The most distinctive residue of this site on the bacterial protein GpW was a helical lysine, which the starting antibody met with hydrogen bonding, nonpolar packing and a salt bridge. All structures and binding outcomes here were computer predictions, with nothing measured in the lab.

Target sequence: MTETLLELETRLVQAKEARHRLLTGTQEVTVSLHGYGSTTYTAANVDGLEKYIHELKTEIAKRTGTARRGIIRTSF

Starting antibody: VH: QVQLVQSGAEVKKPGASVKVSCKASGYPFTIYFINWVRQATGQGLEWMGGMLPDAGIVGYAQKFQGRVTMTTNTAISTAYMELSSLRSEDTAVYYCVRVNLLLLDPGPDSYLDPWGQGTLVTVSS VL: QSVLTQPPSASGTPGQRVTISCSGSSSNIGRYDVSWYQQLPGTAPKLLIYSKNKRPSGVPDRFSGSKSGTSASLAIGGLQSEDEADYYCAAPDISTDARAVFGGGTRLTVL

Predicted starting complex, target first:
């Protein structure tokens, strides 16, 4: 099942919010998964969350047709 | 509290460009999309596009593709919208707005809160 | 042209219940929840309803929302003079990858 661009962007924001909560002291954060269920993150599996964020960014870049999605003329 | 404060009103001639700023406070700026929405006098709301600050993800409405550029300066929590090749029909109030998402929602359900106070851009010869 | 269809106007007298419809398609309201915005004259829009039927803090419970199929409805019970405003529905739209598409707005007059 293929997620839409809006769903991928939603997942990215949710994952970034989860990372922010963990970095600011929350012990566990639960994030919705594509399709069903959820994943709970802690300090013990935060590397999985970072990997997930990178995977989402990569997929969004593929869907937008640019290898450098988000390059802003002034920043990148 | 969460707040978006926009730059002041502008008067431009046709063919010029305008750049509106939107300074955010009270929340982690880089996590949420900032959208831009405009409203011509006596008209409805029109979505222009949105951007995720630290990821550089930008999406523009097809109508504005090629004329609009959305950027951010994360060091000062500020978003910018630049619209070029201005025409009289670009006369409108331009709003920045934060997109909120629900953490445990499996879909892309979202809502727009808060809104900036708006920036009137008048294009006249 | 607005993607979502709202009646251009609505009216009621104080104390009445008024509803405002919002009609969309399978690419927006049929797939995603609706949010509603109130715009008082001369001001920015303000969030009124999110997730089809939820109210943010500070919005009176006389405001309620619902959704069925590809349509949504905003209800305002116990109508008050300060409710005179423009009301907009919004939803994401998958056909254009838009984070929000809006209704054309409904101008509510309190008689």
């Amino acid at each position: 099942m293929t997620e839409t661009l809006l769903e991928l962007e939603t997942r990215l924001v949710q994952a970034k919010e989860a990372r922010h909560r963990l970095l600011t002291g929350t012990q566990e954060v639960t994030v919705s998964l594509h399709g069903y269920g959820s994943t709970t993150y802690t300090a013990a599996n935060v590397d999985g969350l970072e990997k997930y964020i990178h995977e989402l960014k990569t997929e969004i870049a593929k869907r937008t047709g640019t290898a450098r999605r988000g390059i802003i003329r002034t920043s990148f | 509290q969460v707040q978006l404060v926009q730059s002041g009103a502008e008067v431009k001639k046709p063919g010029a460009s305008v750049k509106v700023s939107c300074k955010a406070s009270g929340y982690p700026f880089t996590i949420y999309f900032i959208n831009w929405v405009r409203q011509a006098t006596g008209q409805g709301l029109e979505w222009m596009g949105g951007m995720l600050p630290d990821a550089g993800i930008v999406g523009y409405a097809q109508k504005f593709q090629g004329r609009v550029t959305m950027t951010t300066n994360t060091a000062i929590s500020t978003a910018y919208m630049e619209l070029s090749s201005l025409r009289s029909e670009d006369t409108a109030v331009y709003y920045c707005v934060r997109v909120n998402l629900l953490l445990l929602d499996p879909g892309p359900d979202s809502y727009l809160d808060p809104w900036g106070q708006g920036t009137l851009v008048t294009v006249s010869s | 042209q607005s993607v979502l269809t709202q009646p251009p106007s609505a009216s009621g007298t104080p104390g009445q219940r008024v509803t405002i419809s919002c009609s969309g398609s399978s690419s927006n309201i049929g797939r995603y929840d609706v949010s509603w915005y109130q715009q008082l004259p001369g001001t920015a829009p303000k969030l009124l309803i999110y997730s089809k039927n939820k109210r943010p803090s500070g919005v009176p419970d006389r405001f309620s929302g619902s959704k069925s199929g590809t349509s949504a409805s905003l209800a305002i019970g116990g109508l008050q003079s300060e409710d005179e405003a423009d009301y907009y529905c919004a939803a994401p739209d998958i056909s254009t990858d838009a984070r929000a598409v809006f209704g054309g707005g409904t101008r509510l007059t309190v008689l």

Numbering is sequential along each chain. That lysine was target Lys16, held by heavy-chain Thr30, Ile31 and Asp54. Along the same helix, CDR-H1 covered target Glu9, Val13, Glu17 and His20, CDR-H3 stretched from Leu6 to Glu17, and the light chain reached the end near Thr4. Each mutant was built on the baseline, meaning the best design so far, and compared with it.

## Heavy-chain A55R

The predicted binding outlook for A55R was strongly negative. Heavy-chain Ala55, in CDR-H2, had grazed target Lys57, and the mutant could not be placed reliably on the target. A long, positive arginine may have fit poorly so close to a lysine. The baseline stayed.

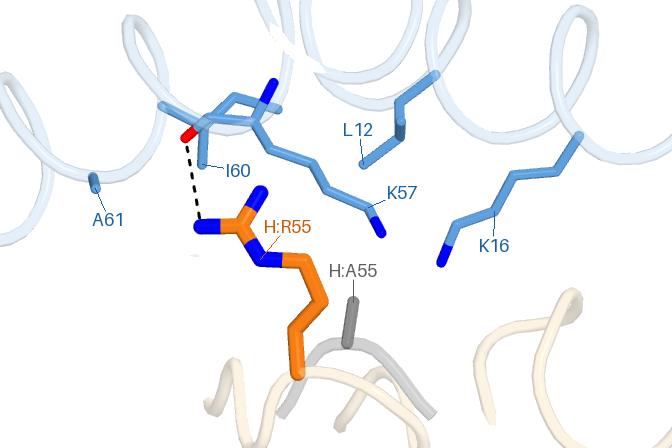
Heavy-chain A55R near target Lys16, Lys57 and Ile60, with the old side chain gray, the new one orange and target residues blue. Dashes in these pictures mark polar contacts in a single prediction; the description keeps to bonds found in a majority of the models.

## Heavy-chain L52M and P108S, light-chain D93G

Modeling suggested that L52M, P108S and D93G together greatly loosened binding, leaving no dependable pose. Heavy-chain Leu52 had rested on target Leu12, heavy-chain Pro108 on target Leu6, Glu7 and Thr10, and light-chain Asp93 had brushed target Leu6. Losing proline's rigid ring was a plausible cause, though no mutation was isolated. All were dropped.

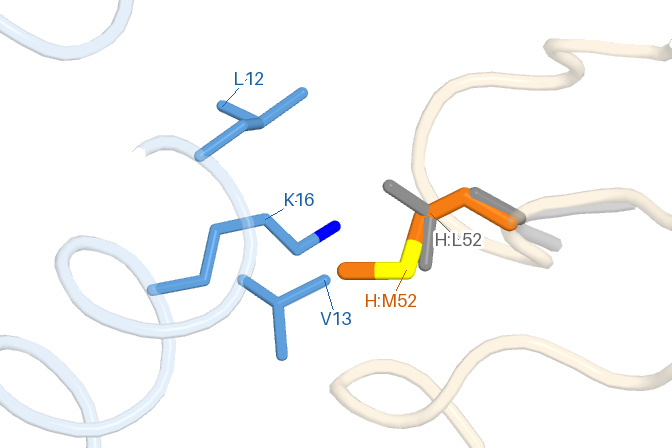
Heavy-chain L52M, laid onto the earlier pose, near target Leu12, Val13 and Lys16.

## Heavy-chain L103D

Against the baseline, L103D was predicted to bind far more weakly and was discarded. Heavy-chain Leu103, in CDR-H3, had packed against target Gln14 and Glu17, whereas the mutant found no convincing pose. Aspartate removed nonpolar surface and probably put negative charge beside the glutamate.

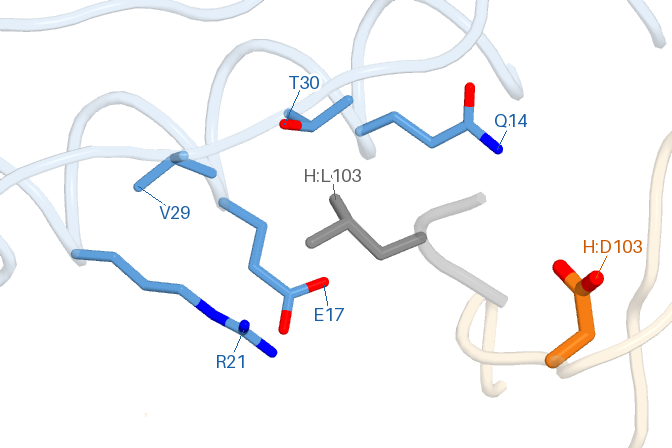
Heavy-chain L103D, laid onto the earlier pose, near target Gln14, Glu17 and Arg21.

## Heavy-chain P106S

For P106S the computed outlook was positive, and it became the baseline. Heavy-chain Pro106 had skimmed Ser32 on a target strand, while serine made no lasting contact. Contacts did not explain the gain, but the pose shifted, so a more flexible CDR-H3 may have let the antibody settle differently.

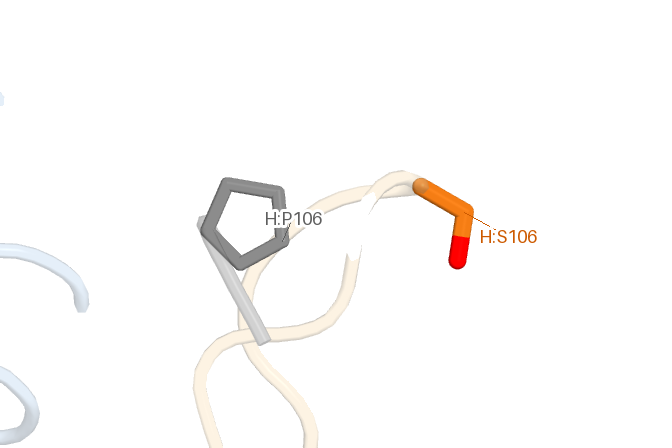
Heavy-chain P106S, with the old binder laid onto the new pose and no target residue close enough to draw.

## Heavy-chain I57V, V99R and L101F

The modeled complex suggested that I57V, V99R and L101F tightened binding, and all were carried forward. Heavy-chain Phe101 kept the leucine's packing on target Glu9, Thr10 and Val13 and extended it to Leu6. Heavy-chain Arg99 came lightly against target Leu6 and Glu9, which valine had not reached, while heavy-chain Val57 traded packing on target Ile60 for a brush with Thr64.

A broad ring suited the helix face, and a positive charge suited the nearby glutamate. However, the pose also moved, and no single mutation could take the credit.

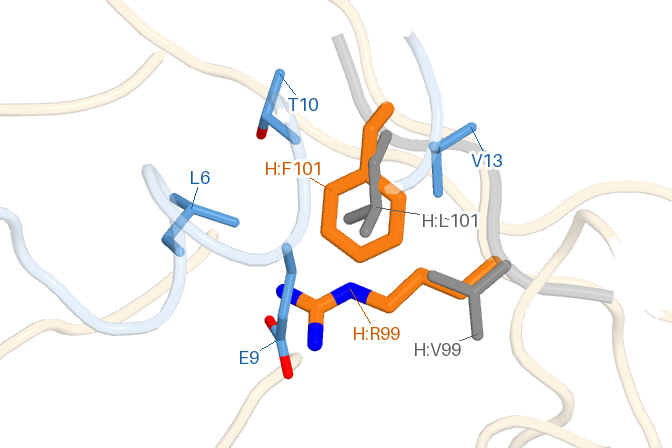
Heavy-chain L101F and V99R beside target Leu6, Glu9, Thr10 and Val13.

## Heavy-chain L103M

L103M and the baseline were predicted to bind about equally, so leucine stayed. By now heavy-chain Leu103 only grazed target Thr10, Arg11 and Gln14, and methionine packed on Thr10. One flexible nonpolar side chain apparently served as well as another.

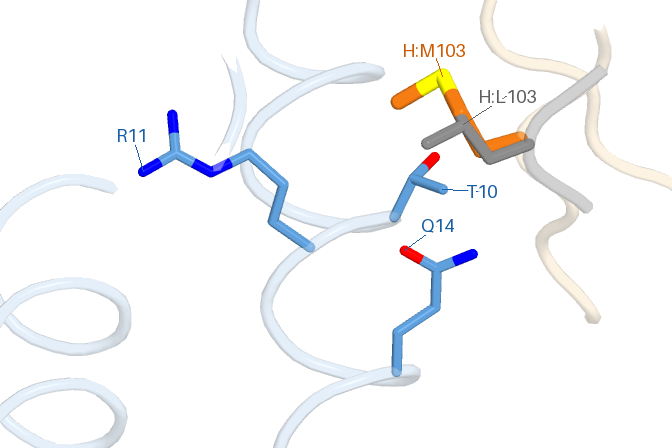
Heavy-chain L103M near target Thr10, Arg11 and Gln14.

## Light-chain Y32R

The modeled outlook for Y32R was sharply negative, and it was dropped. Light-chain Tyr32, in CDR-L1, had packed on target Leu6. Arginine kept that contact and added a hydrogen bond to target Thr4 and a salt bridge to Glu7, so the contacts did not account for the loss. Perhaps the ring covered the leucine better or supported neighboring loops.

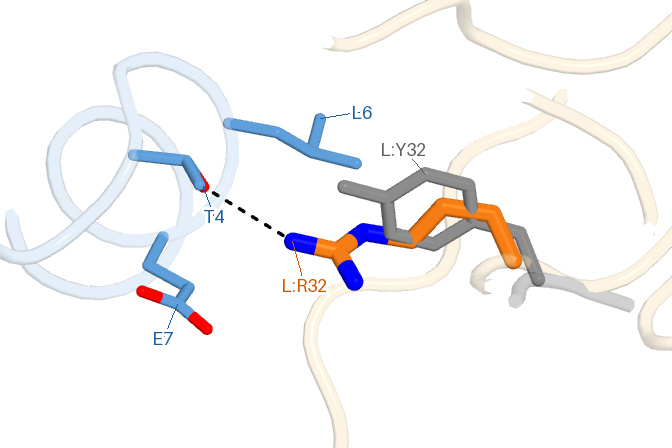
Light-chain Y32R beside target Thr4, Leu6 and Glu7.

## Heavy-chain V58A and F101I

The prediction was that V58A with F101I loosened binding, and neither was kept. Heavy-chain Ile101 still packed on target Glu9 and Thr10 but lost the phenylalanine's reach to Leu6 and Val13. Heavy-chain Ala58 gave up a faint touch on target Ile60. Reduced nonpolar coverage at 101 looked the likelier cause, though the two were not separated.

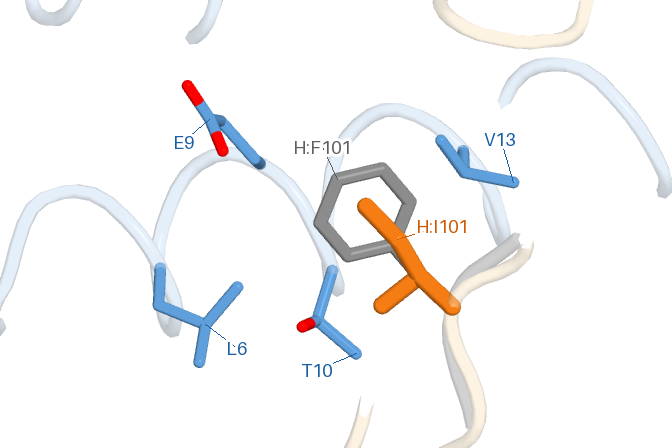
Heavy-chain F101I against target Leu6, Glu9, Thr10 and Val13.

## Heavy-chain V57I, light-chain D97N

Compared with the baseline, the V57I and D97N mutant was expected to bind about the same, and was not adopted. In a shifted pose, heavy-chain Ile57 packed on target Lys57 and Ile60, where valine had only grazed Thr64. Light-chain Asn97 brushed target Leu5 just as aspartate had. Neither the extra packing nor the lost charge seemed to matter much, unless they canceled.

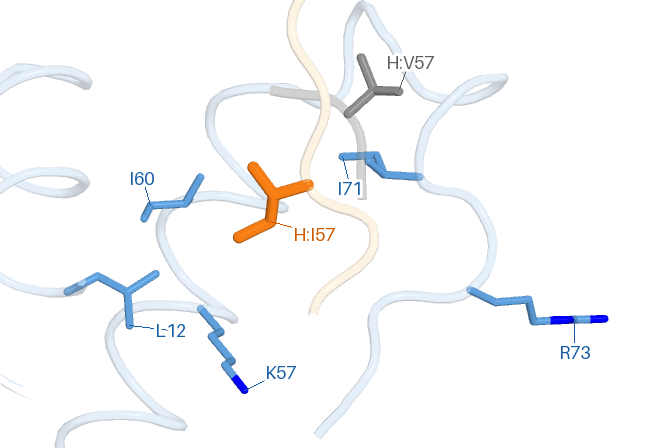
Heavy-chain V57I near target Leu12, Lys57 and Ile60.

## Heavy-chain I31E, Y32R and L103Q

Together, I31E, Y32R and L103Q had a negative predicted outlook and were dropped. Heavy-chain Ile31 had spanned target Lys16, Glu17 and His20, but glutamate retained only Lys16. Heavy-chain Arg32 formed a salt bridge to target Glu17 in place of tyrosine's hydrogen bond and its packing on Val13 and Glu17. Heavy-chain Gln103 remained peripheral.

Heavy-chain Leu52 and Val57 picked up packing on target Lys16 and Lys57, respectively. Even so, charged side chains appeared to be a poor exchange for CDR-H1's close fit.

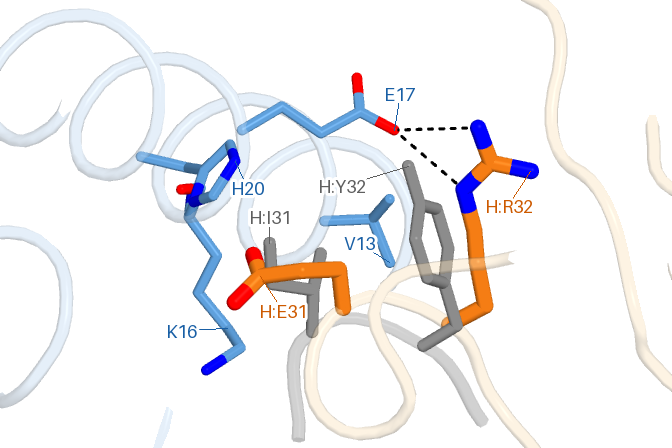
Heavy-chain I31E and Y32R beside target Val13, Lys16, Glu17 and His20.

## Light-chain R99G

The model suggested that R99G left binding essentially unchanged, so the baseline stood. Light-chain Arg99, in CDR-L3, had packed on target Leu5 and formed a salt bridge with Glu9, and glycine did neither. Such a bridge may earn little once the cost of stripping water from both charges is paid.

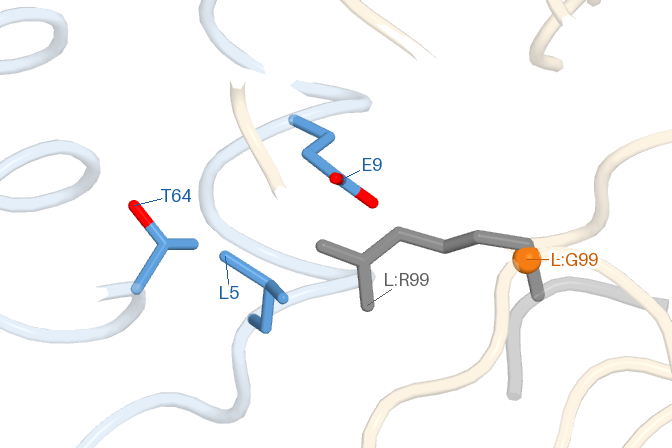
Light-chain R99G near target Leu5, Glu9 and Thr64.

## Heavy-chain A55T, L102F and P108V

Set against the baseline, A55T, L102F and P108V were predicted to give far weaker binding, with no trustworthy pose, and were discarded. Heavy-chain Ala55 had packed on target Lys57, heavy-chain Leu102 had grazed target Thr10, and heavy-chain Pro108 had sat on target Leu6, Glu7 and Thr10. Both 55 and 108 had featured in earlier mutants that lost their pose, hinting at a need for alanine's small size or proline's shape.

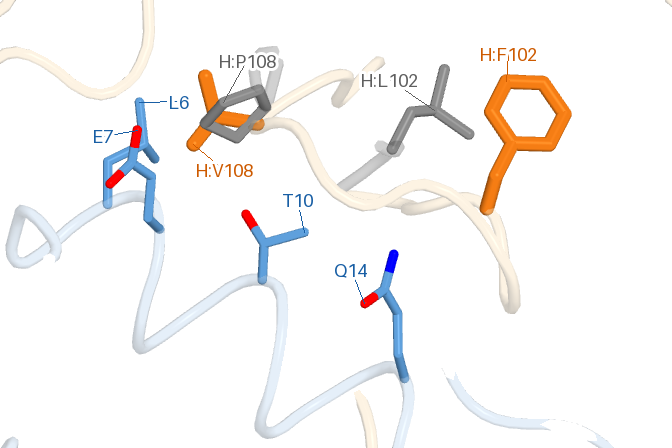
Heavy-chain P108V and L102F near target Leu6, Glu7, Thr10 and Gln14.

## Heavy-chain V58N and S110R

The computed outlook for V58N with S110R was very poor, and neither was kept. Heavy-chain Asn58 hydrogen-bonded to target Glu9, replacing valine's light contacts with Glu9, Ile60 and Thr64. Heavy-chain Arg110 merely brushed target Leu6, as serine had. However, the pose shifted, and heavy-chain Phe101 and Pro108 both came off that leucine, which probably cost more than the hydrogen bond returned.

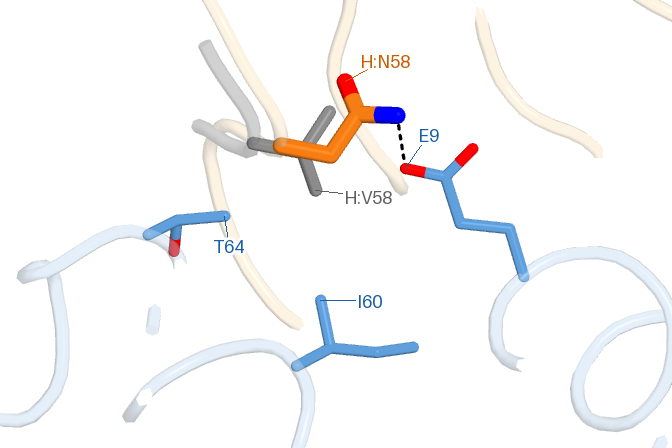
Heavy-chain V58N near target Glu9, Ile60 and Thr64.

## Light-chain D97F

Modeling indicated that D97F loosened binding drastically, and it was dropped. Light-chain Asp97 had only just reached target Leu5, and the mutant had no reliable pose. Since the similarly sized asparagine had been tolerated in a double mutant, a bulky nonpolar ring may have crowded this edge or distorted CDR-L3.

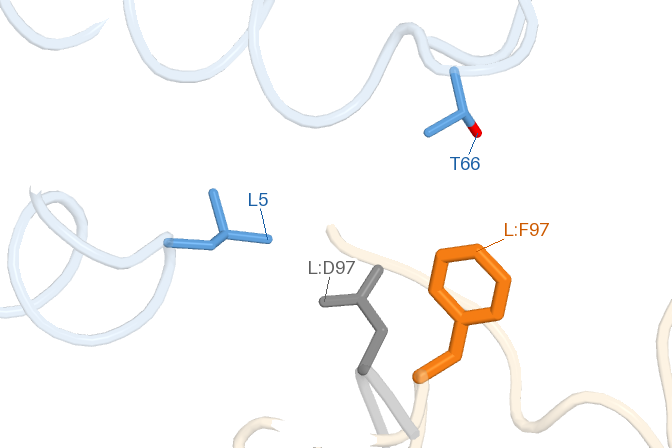
Light-chain D97F near target Leu5 and Thr66.

## Heavy-chain Y32F

The Y32F mutant was predicted to bind more weakly than the baseline, so tyrosine stayed. Heavy-chain Phe32 still packed on target Val13 but lost both the hydrogen bond and the packing with Glu17. Only a hydroxyl had been removed, which pointed to that group as the ring's tether to the glutamate.

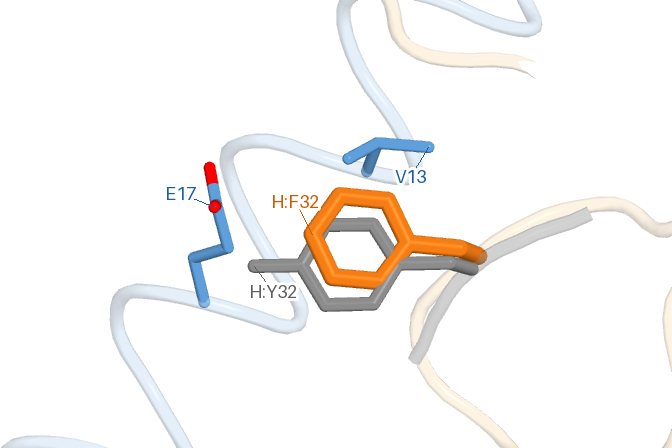
Heavy-chain Y32F beside target Val13 and Glu17.

## Heavy-chain I31D and R99E

For I31D with R99E, the predicted outlook was negative, and the baseline stayed. Heavy-chain Asp31 swapped isoleucine's packing for a salt bridge to target Lys16, but sat close to the like-charged Glu17. Heavy-chain Glu99 lost arginine's light contacts with target Leu6 and Glu9.

As the pose moved, heavy-chain Thr30 lost its backbone hydrogen bond to target Lys16, and heavy-chain Tyr32 its packing on target Val13 and Glu17. New packing by heavy-chain Leu52 and Val57 did not compensate. This glutamate-rich helix seemed to resist added acids.

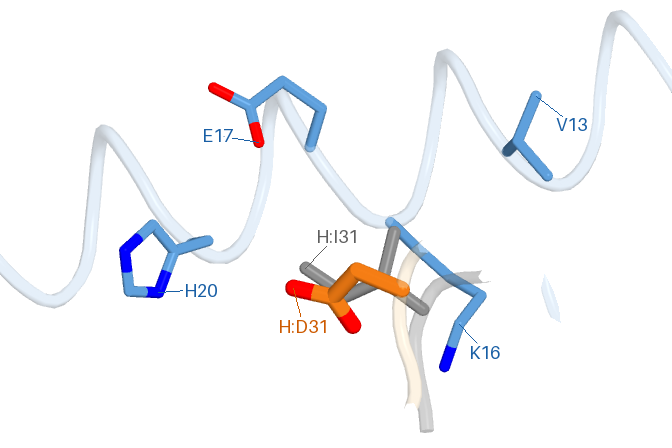
Heavy-chain I31D near target Val13, Lys16, Glu17 and His20.

## Heavy-chain L52Q and L102I

The modeled complex suggested that L52Q with L102I tightened binding, and this became the baseline. Heavy-chain Gln52 exchanged packing on target Leu12 for light contacts with Leu12, Lys16, Lys57 and Ile60, while heavy-chain Phe33 gained packing on that leucine. Heavy-chain Ile102 grazed target Thr10 as before. A neutral polar side chain may have suited the flanking lysines and made room for the ring, though neither mutation was tried alone.

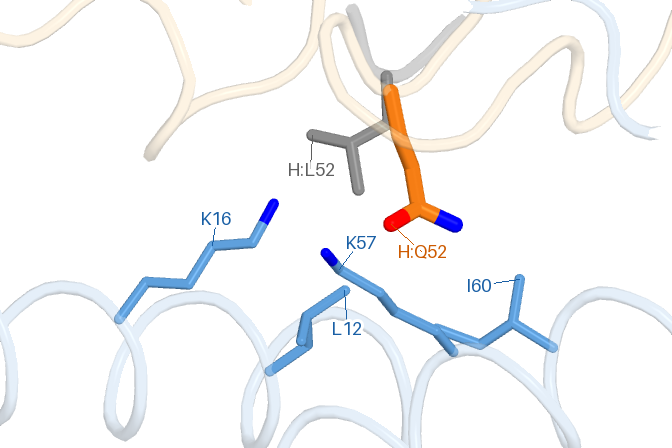
Heavy-chain L52Q among target Leu12, Lys16, Lys57 and Ile60.

## Heavy-chain F33M

F33M was expected to bind about as well as the baseline and was not adopted. Heavy-chain Phe33 had covered target Glu9, Leu12 and Val13, whereas methionine packed only on Glu9. Heavy-chain Gln52 gained a hydrogen bond to that glutamate, possibly offsetting the loss.

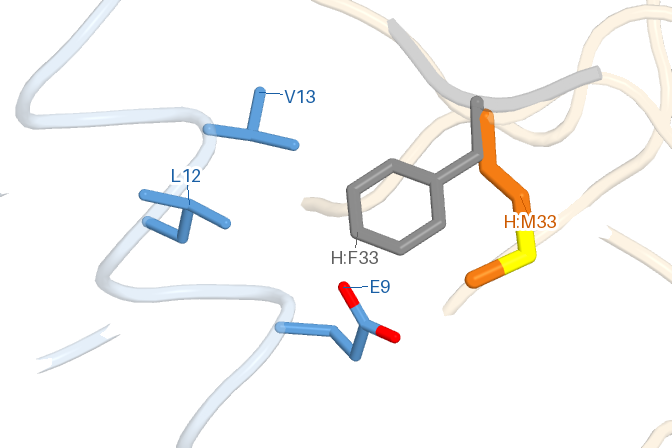
Heavy-chain F33M near target Glu9, Leu12 and Val13.

## What the target wanted

The best design carried heavy-chain L52Q, I57V, V99R, L101F, L102I and P106S. It was predicted to bind far better than the start, with moderate confidence in the modeled interface.

Final antibody: VH: QVQLVQSGAEVKKPGASVKVSCKASGYPFTIYFINWVRQATGQGLEWMGGMQPDAGVVGYAQKFQGRVTMTTNTAISTAYMELSSLRSEDTAVYYCVRRNFILLDSGPDSYLDPWGQGTLVTVSS VL: QSVLTQPPSASGTPGQRVTISCSGSSSNIGRYDVSWYQQLPGTAPKLLIYSKNKRPSGVPDRFSGSKSGTSASLAIGGLQSEDEADYYCAAPDISTDARAVFGGGTRLTVL

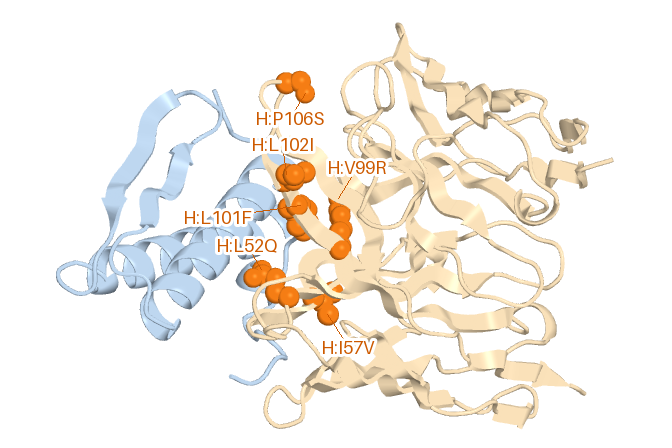
The whole final complex, with the target pale blue, the binder pale orange and side chains that differ from the start as orange spheres.

The predictions favored broad coverage of the target helix from Leu6 to His20. Near target Leu6, that meant rings: heavy-chain Phe101 and Pro108, and light-chain Tyr32. Farther along, they favored nonpolar heavy-chain Ile31 and the hydroxyl of heavy-chain Tyr32 for target Glu17. Heavy-chain Thr30 and Asp54 held target Lys16, with Asp54 also pairing with Lys57, though neither was mutated. The preferred designs had small alanine at heavy-chain 55, neutral glutamine at 52 and serine at 106, while methionine was tolerated at 33 and 103.

The predictions disfavored acids near target Glu17, larger side chains at heavy-chain 55, a bulky ring at light-chain 97, and changes that uncovered target Leu6. Above all, they favored keeping close packing on this helix over trading it for a new salt bridge or hydrogen bond.